Q: What are the starting sequences, and how does the binder sit?

The target, a bacterial RNA-binding S4 domain-containing protein: MAKEVTALAHGEAAANEAIRASEILFGGELDGITEATFQEIAGEVPTHEIKLDRFGGEGLWLPELLHEAGLAQSRGQARKDVKGGGVYVNNRRTDDEQHKLQSGDLLFGKYLLLRRGKRNYAVVLVK

The starting minibinder, 84 residues long: NNDEDIDSFDRMLIAIMRIALRAARNSPEYVNPEAIERIIRLVEDDLDRYSSQSRELARELRVALRAVRRRQRELRRRQRGQNQ

Structure prediction before any mutation:
């Protein structure tokens, strides 16, 4: 009896996780997605690695990271893309071209999901 | 690996379709069939923009979705029979 109820609860959670994962492509919030599911998706996206110490001081300037991750051809273009509303961090749009990313912005303490426009994604892995 | 021309959107979609397919096969009672349909339609409505792998997965997911709908319809009939 208890095992069957537990299995049903886990089955519902797995189904909800699949739906939550699909919301990434429709601009949904990443709240509630598990690290395992994110890793399964992130493994297919170009990954740029940085060290945690890049968040020292005032934080990491978003246009610079967009350029480093290959989403913009220059920091100047990245700044324009952010100002124009075409940039998303963890699926949340940001138009503050002076924004500094903090280590508190990291998904699971490890990742950033960056998007420019509708289809260009990159993952930043922080070690 | 034949995904050199596949953009990051398509790559994420392939991963997401695998997750959805697993859920549809393992937990058909609980998946939202409209959400699964929405994923499938991304590929079906613009086949030329997607890799052969995405098209194959969308076909597999369509088959699984039919099974999900049959299962959920059957469960609704049993529930109505029990409540009458």
């Amino acid at each position: 009896m208890a095992k069957e109820v537990t299995a049903l609860a886990h089955g519902e959670a797995a189904a909800n996780e699949a739906i939550r994962a699909s919301e990434i492509l429709f601009g949904g919030e990443l709240d509630g997605i598990t690290e395992a599911t994110f890793q399964e998706i992130a493994g297919e996206v170009p990954t740029h690695e940085i060290k945690l110490d890049r968040f020292g001081g005032e934080g990491l300037w978003l246009p610079e990271l967009l350029h480093e991750a290959g989403l913009a051809q220059s920091r100047g273009q990245a700044r324009k893309d952010v100002k124009g509303g075409g940039v998303y961090v963890n699926n949340r749009r940001t138009d503050d071209e002076q924004h500094k990313l903090q280590s508190g912005d990291l998904l699971f303490g490890k990742y950033l999901l960056l998007r420019r426009g509708k289809r260009n994604y990159a993952v930043v892995l922080v070690k | 690996n034949n995904d050199e021309d596949i953009d990051s959107f398509d790559r994420m979609l392939i991963a997401i379709m695998r997750i959805a397919l697993r859920a549809a096969r393992n937990s058909p009672e609980y998946v939202n069939p409209e959400a699964i349909e929405r994923i499938i339609r991304l590929v079906e409505d613009d086949l030329d923009r997607y890799s052969s792998q995405s098209r194959e997965l969308a076909r597999e997911l369509r088959v699984a979705l039919r099974a999900v709908r049959r299962r959920q319809r059957e469960l609704r009939r049993r529930q109505r029979g029990q409540n009458q």

A: All structures and binding outcomes here are computed estimates, and none has been measured. The binder's first helix lies against the target's helical Ala18, Ala21, Leu25 and Ile41, with its beginning beside the target's Arg119 and Tyr121. The second helix reaches the target's Glu23 and Phe26. Each design makes substitutions in the template, the best binder so far.

Q: What do Ser8→Lys, Phe9→Tyr and Tyr30→Met do?

A: Predicted binding is reduced, so the template stays. Ser8's hydrogen bonds to the backbone of the target's Arg119 and Tyr121 disappear, as does position 9's backbone bond to Arg119. Met30 keeps the tyrosine's contacts, so the lost bonds seem the likelier cause.

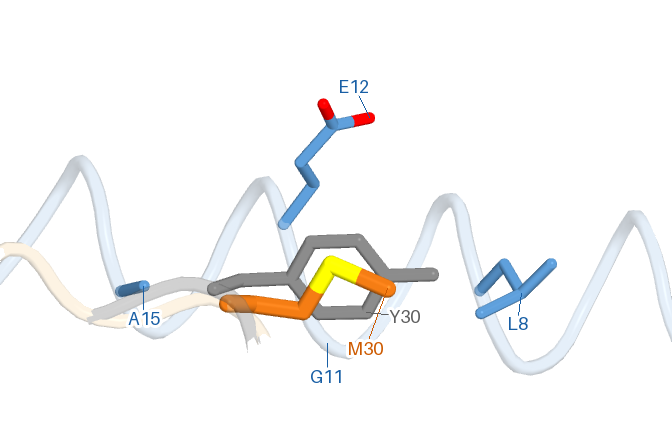
Tyr30→Met beside the target's Leu8, Gly11, Glu12 and Ala15, with the old side chain gray, the new one orange and target residues blue. Throughout, dashed lines are the polar contacts of just the one model drawn; the text follows the consensus of the predictions, so the two can differ.

Q: And Arg38→Phe?

A: It scores below the template. Phenylalanine still rests against the target's Phe26, but cannot replace arginine's salt bridge to the target's Glu23, which probably explains the drop.

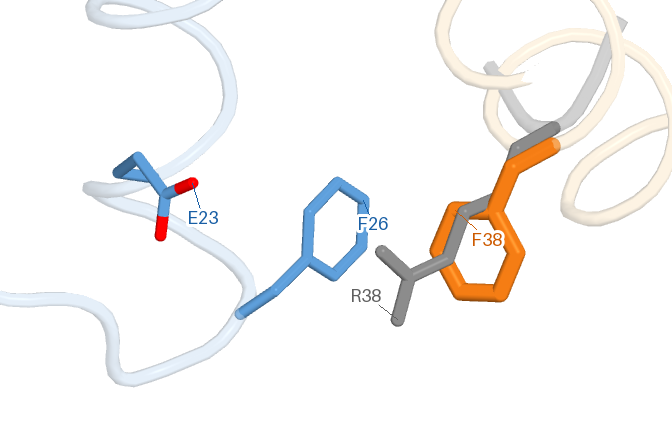
Arg38→Phe with the target's Glu23 and Phe26.

Q: What about Arg11→Lys, Ile16→Val and Ile19→Met?

A: Predicted binding is improved, and this becomes the template. Lys11 adds a hydrogen bond to the target's Glu44 backbone, and the smaller Val16 keeps isoleucine's contacts. Flexible Met19 trades the target's Ile41 for Ala21 and Thr37. The credit cannot be divided among them.

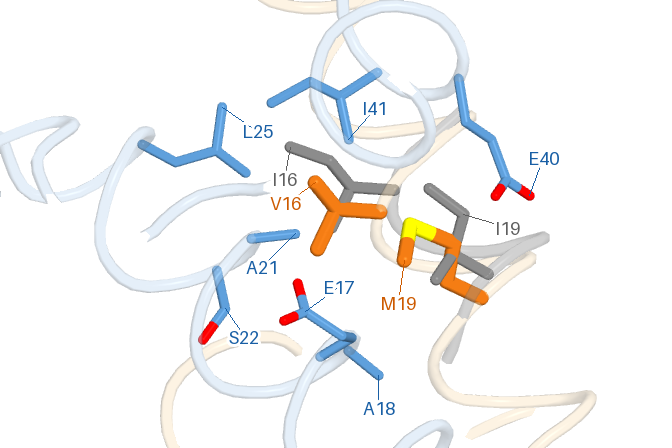
Ile19→Met and Ile16→Val near the target's Ala18, Ala21, Leu25 and Ile41.

Q: How does Ile39→Leu fare?

A: Predicted binding is unchanged, and the template stays. These similarly sized hydrophobic side chains both touch the target's Ser22.

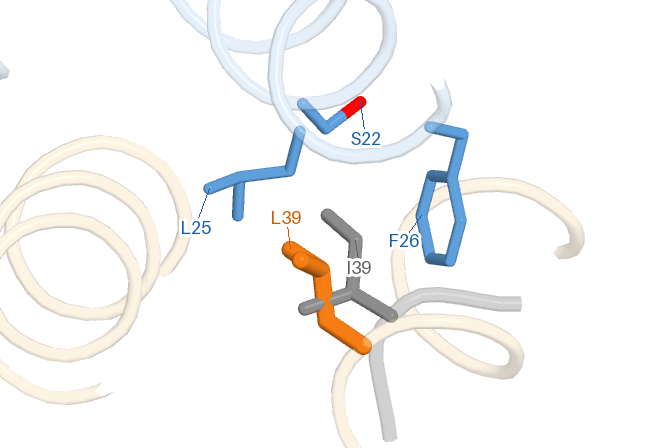
Ile39→Leu beside the target's Ser22, Leu25 and Phe26.

Q: Phe9→Tyr, Ala15→Asn and Tyr30→Arg?

A: Predicted binding is weaker. Tyr9 and Arg30 keep their predecessors' contacts, and Asn15 adds hydrogen bonds to the backbone of the target's Glu40 and Ile41. The binder's Val16 loses the target's Ala21, but the contacts offer no clear explanation.

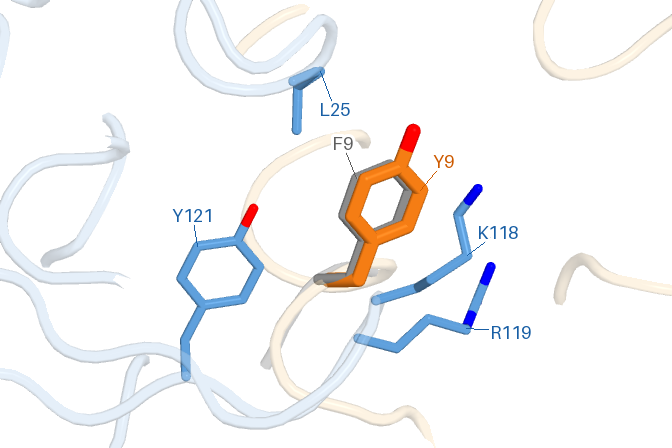
Phe9→Tyr among the target's Leu25, Lys118, Arg119 and Tyr121.

Q: What happens with Leu13→His and Arg22→Lys?

A: The design scores below the template. Lys22 keeps the positive charge but loses arginine's salt bridge to the target's Glu40, perhaps for lack of reach. His13 puts a more polar group against the target's hydrophobic Leu25. Either could hurt.

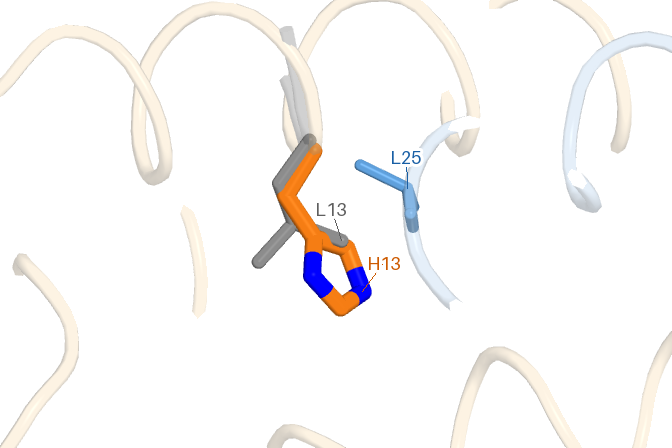
Leu13→His against the target's Leu25.

Q: And Arg38→Phe with Tyr50→Trp?

A: Predicted binding is greatly reduced. Position 38 loses both the target's Glu23 and Phe26, while Trp50 only grazes the target's Arg119, to which tyrosine makes a hydrogen bond. Losing polar links at separate sites may compound the harm.

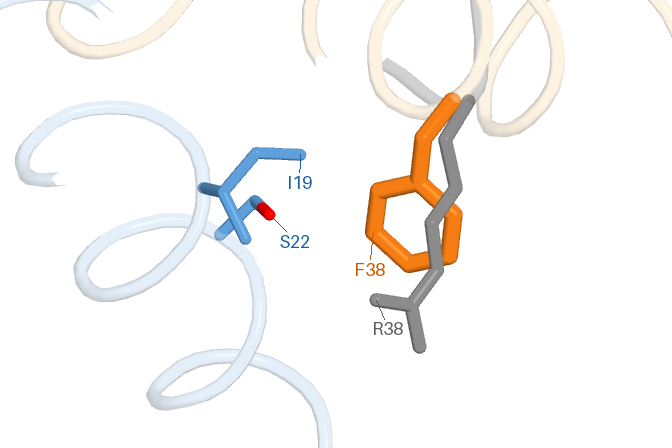
Arg38→Phe near the target's Ile19 and Ser22, with the old binder overlaid on the new pose.

Q: What does Arg49→Asp do?

A: It scores level with the template, which stays. The backbone hydrogen bond to the target's Arg119 persists. A positive charge beside that arginine is gone, but no salt bridge forms, and relieving the repulsion apparently achieves little here.

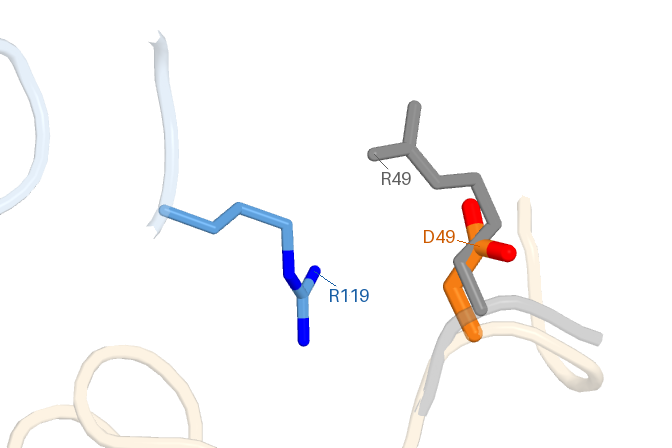
Arg49→Asp beside the target's Arg119.

Q: Asn32→Pro and Arg49→Ser?

A: Predicted binding is stronger, making this the template. Pro32 keeps the contact with the target's Ile19 and may stiffen its loop. Ser49 retains the backbone bond to the target's Arg119 without the like charge. Aspartate also removes that charge to no benefit, so charge relief alone seems an insufficient explanation.

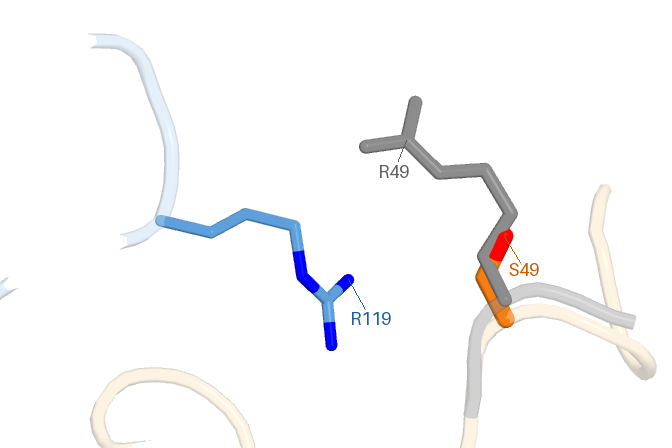
Arg49→Ser beside the target's Arg119.

Q: What about Tyr30→Phe and Ile36→Leu?

A: Predicted binding is essentially unchanged, so the template stays. Phe30 still covers the target's Leu8, Gly11 and Glu12, suggesting the hydroxyl is dispensable. Position 36 loses only a faint contact with the target's Ile19.

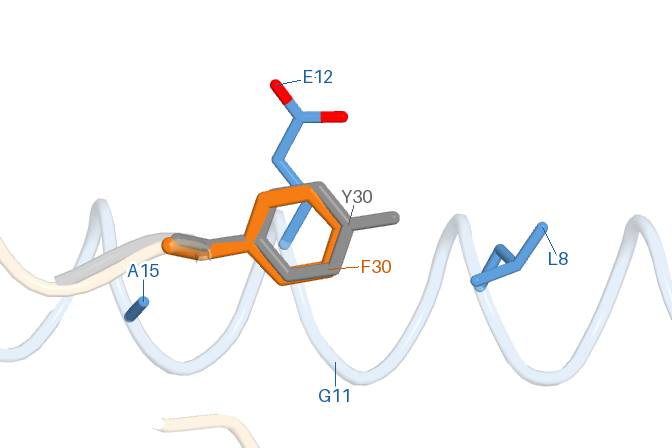
Tyr30→Phe with the target's Leu8, Gly11, Glu12 and Ala15.

Q: How do Phe9→Ile and Arg22→Lys fare?

A: Together they score below the template. Ile9 loses the ring's contact with the target's Leu25 and the backbone bond to its Arg119. Lys22 again fails to bridge to the target's Glu40. Both losses plausibly matter.

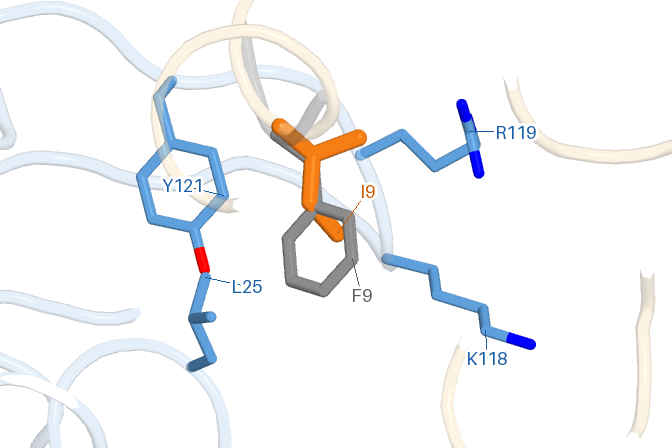
Phe9→Ile among the target's Leu25, Lys118, Arg119 and Tyr121.

Q: Lys11→Arg, Met19→Leu and Asn26→Asp?

A: Predicted binding is reduced. Arg11 gives up the hydrogen bond to the target's Glu44 backbone, and the shorter, branched Leu19 misses the target's Ala21 and Thr37. Position 26 has no lasting contact either way, which points toward the other substitutions.

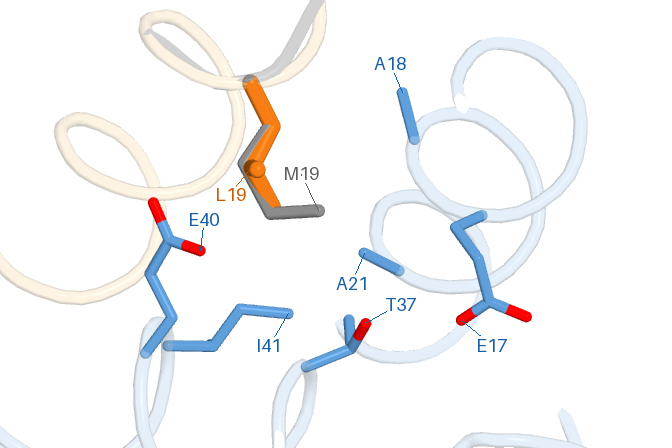
Met19→Leu near the target's Ala18, Ala21, Thr37 and Glu40.

Q: And Asp7→Lys, Val16→Lys and Met19→Ile?

A: Predicted binding is far weaker. No reliable placement emerges, so the new contacts are unknown. Lys7 would put a like charge where aspartate pairs with the target's Arg119, and Lys16 would bring a charge between the target's Leu25 and Ile41. Both look costly.

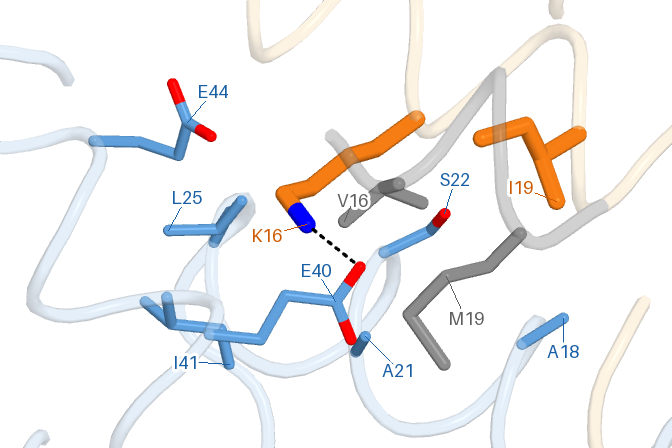
Val16→Lys and Met19→Ile near the target's Ala21, Leu25, Glu40 and Ile41.

Q: What do Ser8→Asp and Leu42→Tyr do?

A: The design scores far below the template. Asp8 loses serine's hydrogen bonds to the backbone of the target's Arg119 and Tyr121, and the binder's Phe9 loses its backbone bond too. Aspartate cannot donate a hydrogen bond as serine's hydroxyl can. Tyr42 still meets the target's Phe26, so position 8 is the likelier cause.

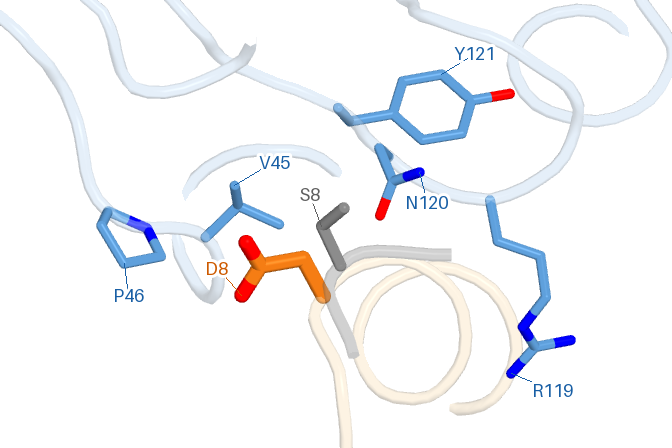
Ser8→Asp near the target's Val45, Arg119, Asn120 and Tyr121.

Q: Phe9→Gln and Ser27→Gln?

A: Predicted binding is weaker. Polar Gln9 merely brushes the target's Arg119, leaving Leu25 and Tyr121. The binder's Ser8 loses its hydrogen bonds, and its Asp10 takes over Asp7's salt bridge, suggesting the ring helps position this whole segment. Gln27 also lacks serine's bond to the target's Gly11 backbone.

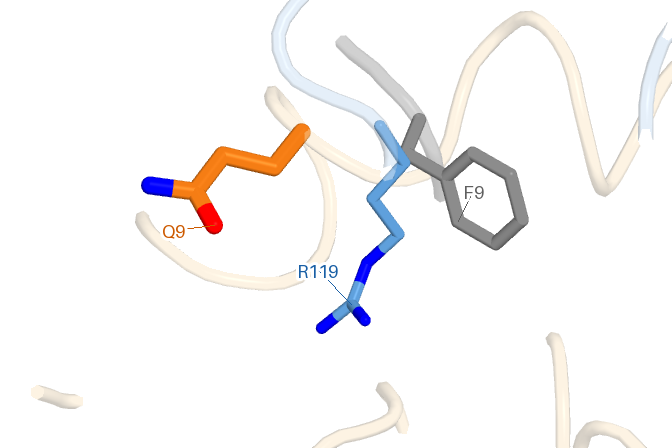
Phe9→Gln beside the target's Arg119, with the old binder overlaid on the new pose.

Q: What about Ala20→Leu?

A: Predicted binding is improved, and the substitution joins the template. Alanine scarcely reaches the target's Ala18, whereas leucine sits against it, probably filling spare room with hydrophobic surface. The binder's Met12 also regains contact with the target's Leu25.

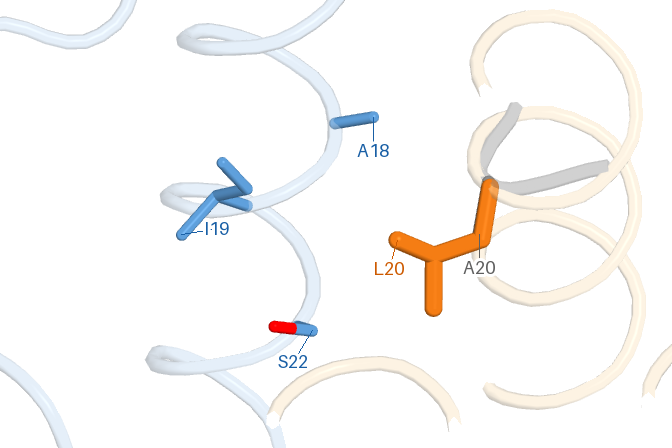
Ala20→Leu beside the target's Ala18, Ile19 and Ser22.

Q: Met19→Glu, Ala23→Leu and Glu29→Pro?

A: Predicted binding is sharply reduced. Glu19 gives up methionine's packing and brings a negative charge near the target's Glu40, which loses its salt bridge with the binder's Arg22. Leu23 adds the target's Ala14, and Pro29 drops a marginal contact with its Leu8. Repulsion at position 19 is the leading suspect.

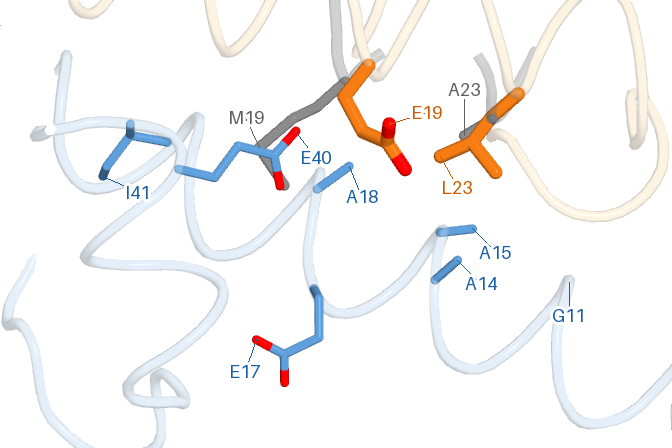
Met19→Glu and Ala23→Leu near the target's Ala14, Ala15, Ala18 and Glu40.

Q: And Val16→Glu?

A: It scores below the template. Glutamate keeps the target's Ala21, Ser22 and Leu25 but loses Ile41, and the binder's Leu20 comes away from the target's Ala18. This largely nonpolar patch probably cannot compensate for burying a charge.

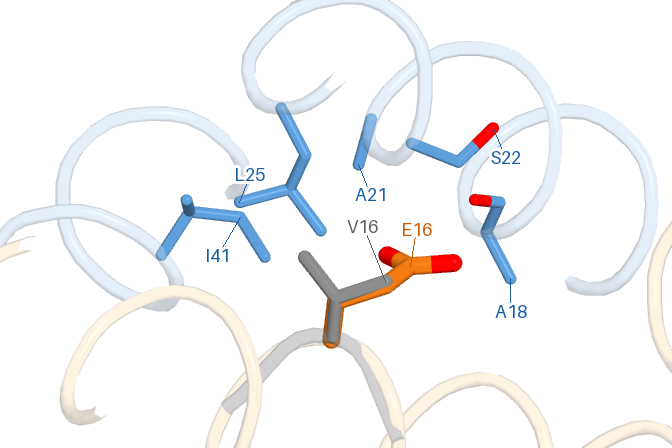
Val16→Glu among the target's Ala21, Ser22, Leu25 and Ile41.

Q: How do Asp10→Glu and Leu13→Met fare?

A: Predicted binding is unchanged, and the template stays. Either acid at position 10 only skims the target's Arg119, and methionine preserves leucine's hydrophobic contact with the target's Leu25.

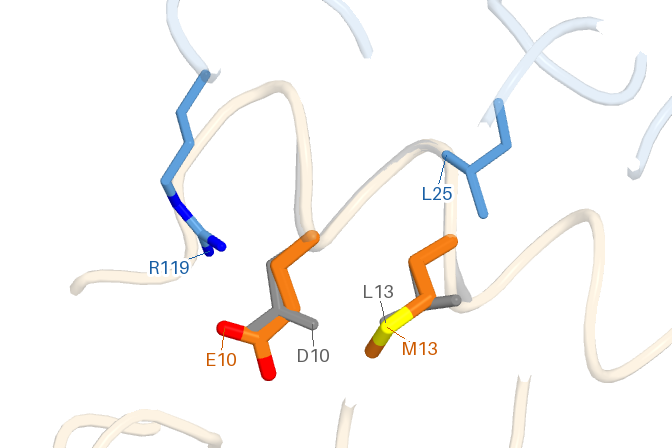
Leu13→Met and Asp10→Glu with the target's Leu25 and Arg119.

Q: Which design is best overall?

A: The one carrying Arg11→Lys, Ile16→Val, Ile19→Met, Ala20→Leu, Asn32→Pro and Arg49→Ser. Its predicted binding is far stronger than the starting design's, with a confidently modelled interface.

Its sequence: NNDEDIDSFDKMLIAVMRMLLRAARNSPEYVPPEAIERIIRLVEDDLDSYSSQSRELARELRVALRAVRRRQRELRRRQRGQNQ

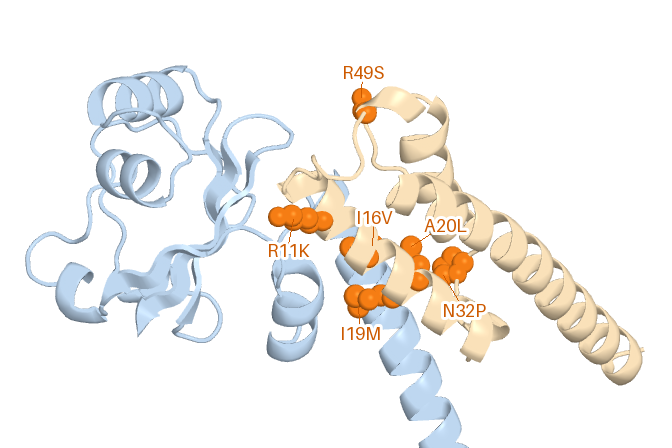
The final complex, with the target pale blue, the binder pale orange and side chains that differ from the start as orange spheres.

Q: What does this target want from a binder?

A: The predictions favor a hydrophobic helix face, the binder's Met12, Leu13, Val16, Met19 and Leu20, covering the target's Ala18, Ala21, Leu25 and Ile41. At the target's Arg119 and Tyr121, they favor an acid at binder position 7, a small hydrogen-bond donor at 8, phenylalanine at 9 and tyrosine at 50. Binder arginines at 22 and 38 pair with the target's Glu40 and Glu23. The binder's Lys11, Pro32 and Ser49 are favored too, though only as parts of combinations.

Conservative hydrophobic swaps appear tolerated at binder positions 13, 30 and 39. The predictions argue against charges at 16, an acid at 19, replacing either bridging arginine, and anything that disturbs the hydrogen bonds from positions 8 and 9 to the target's backbone.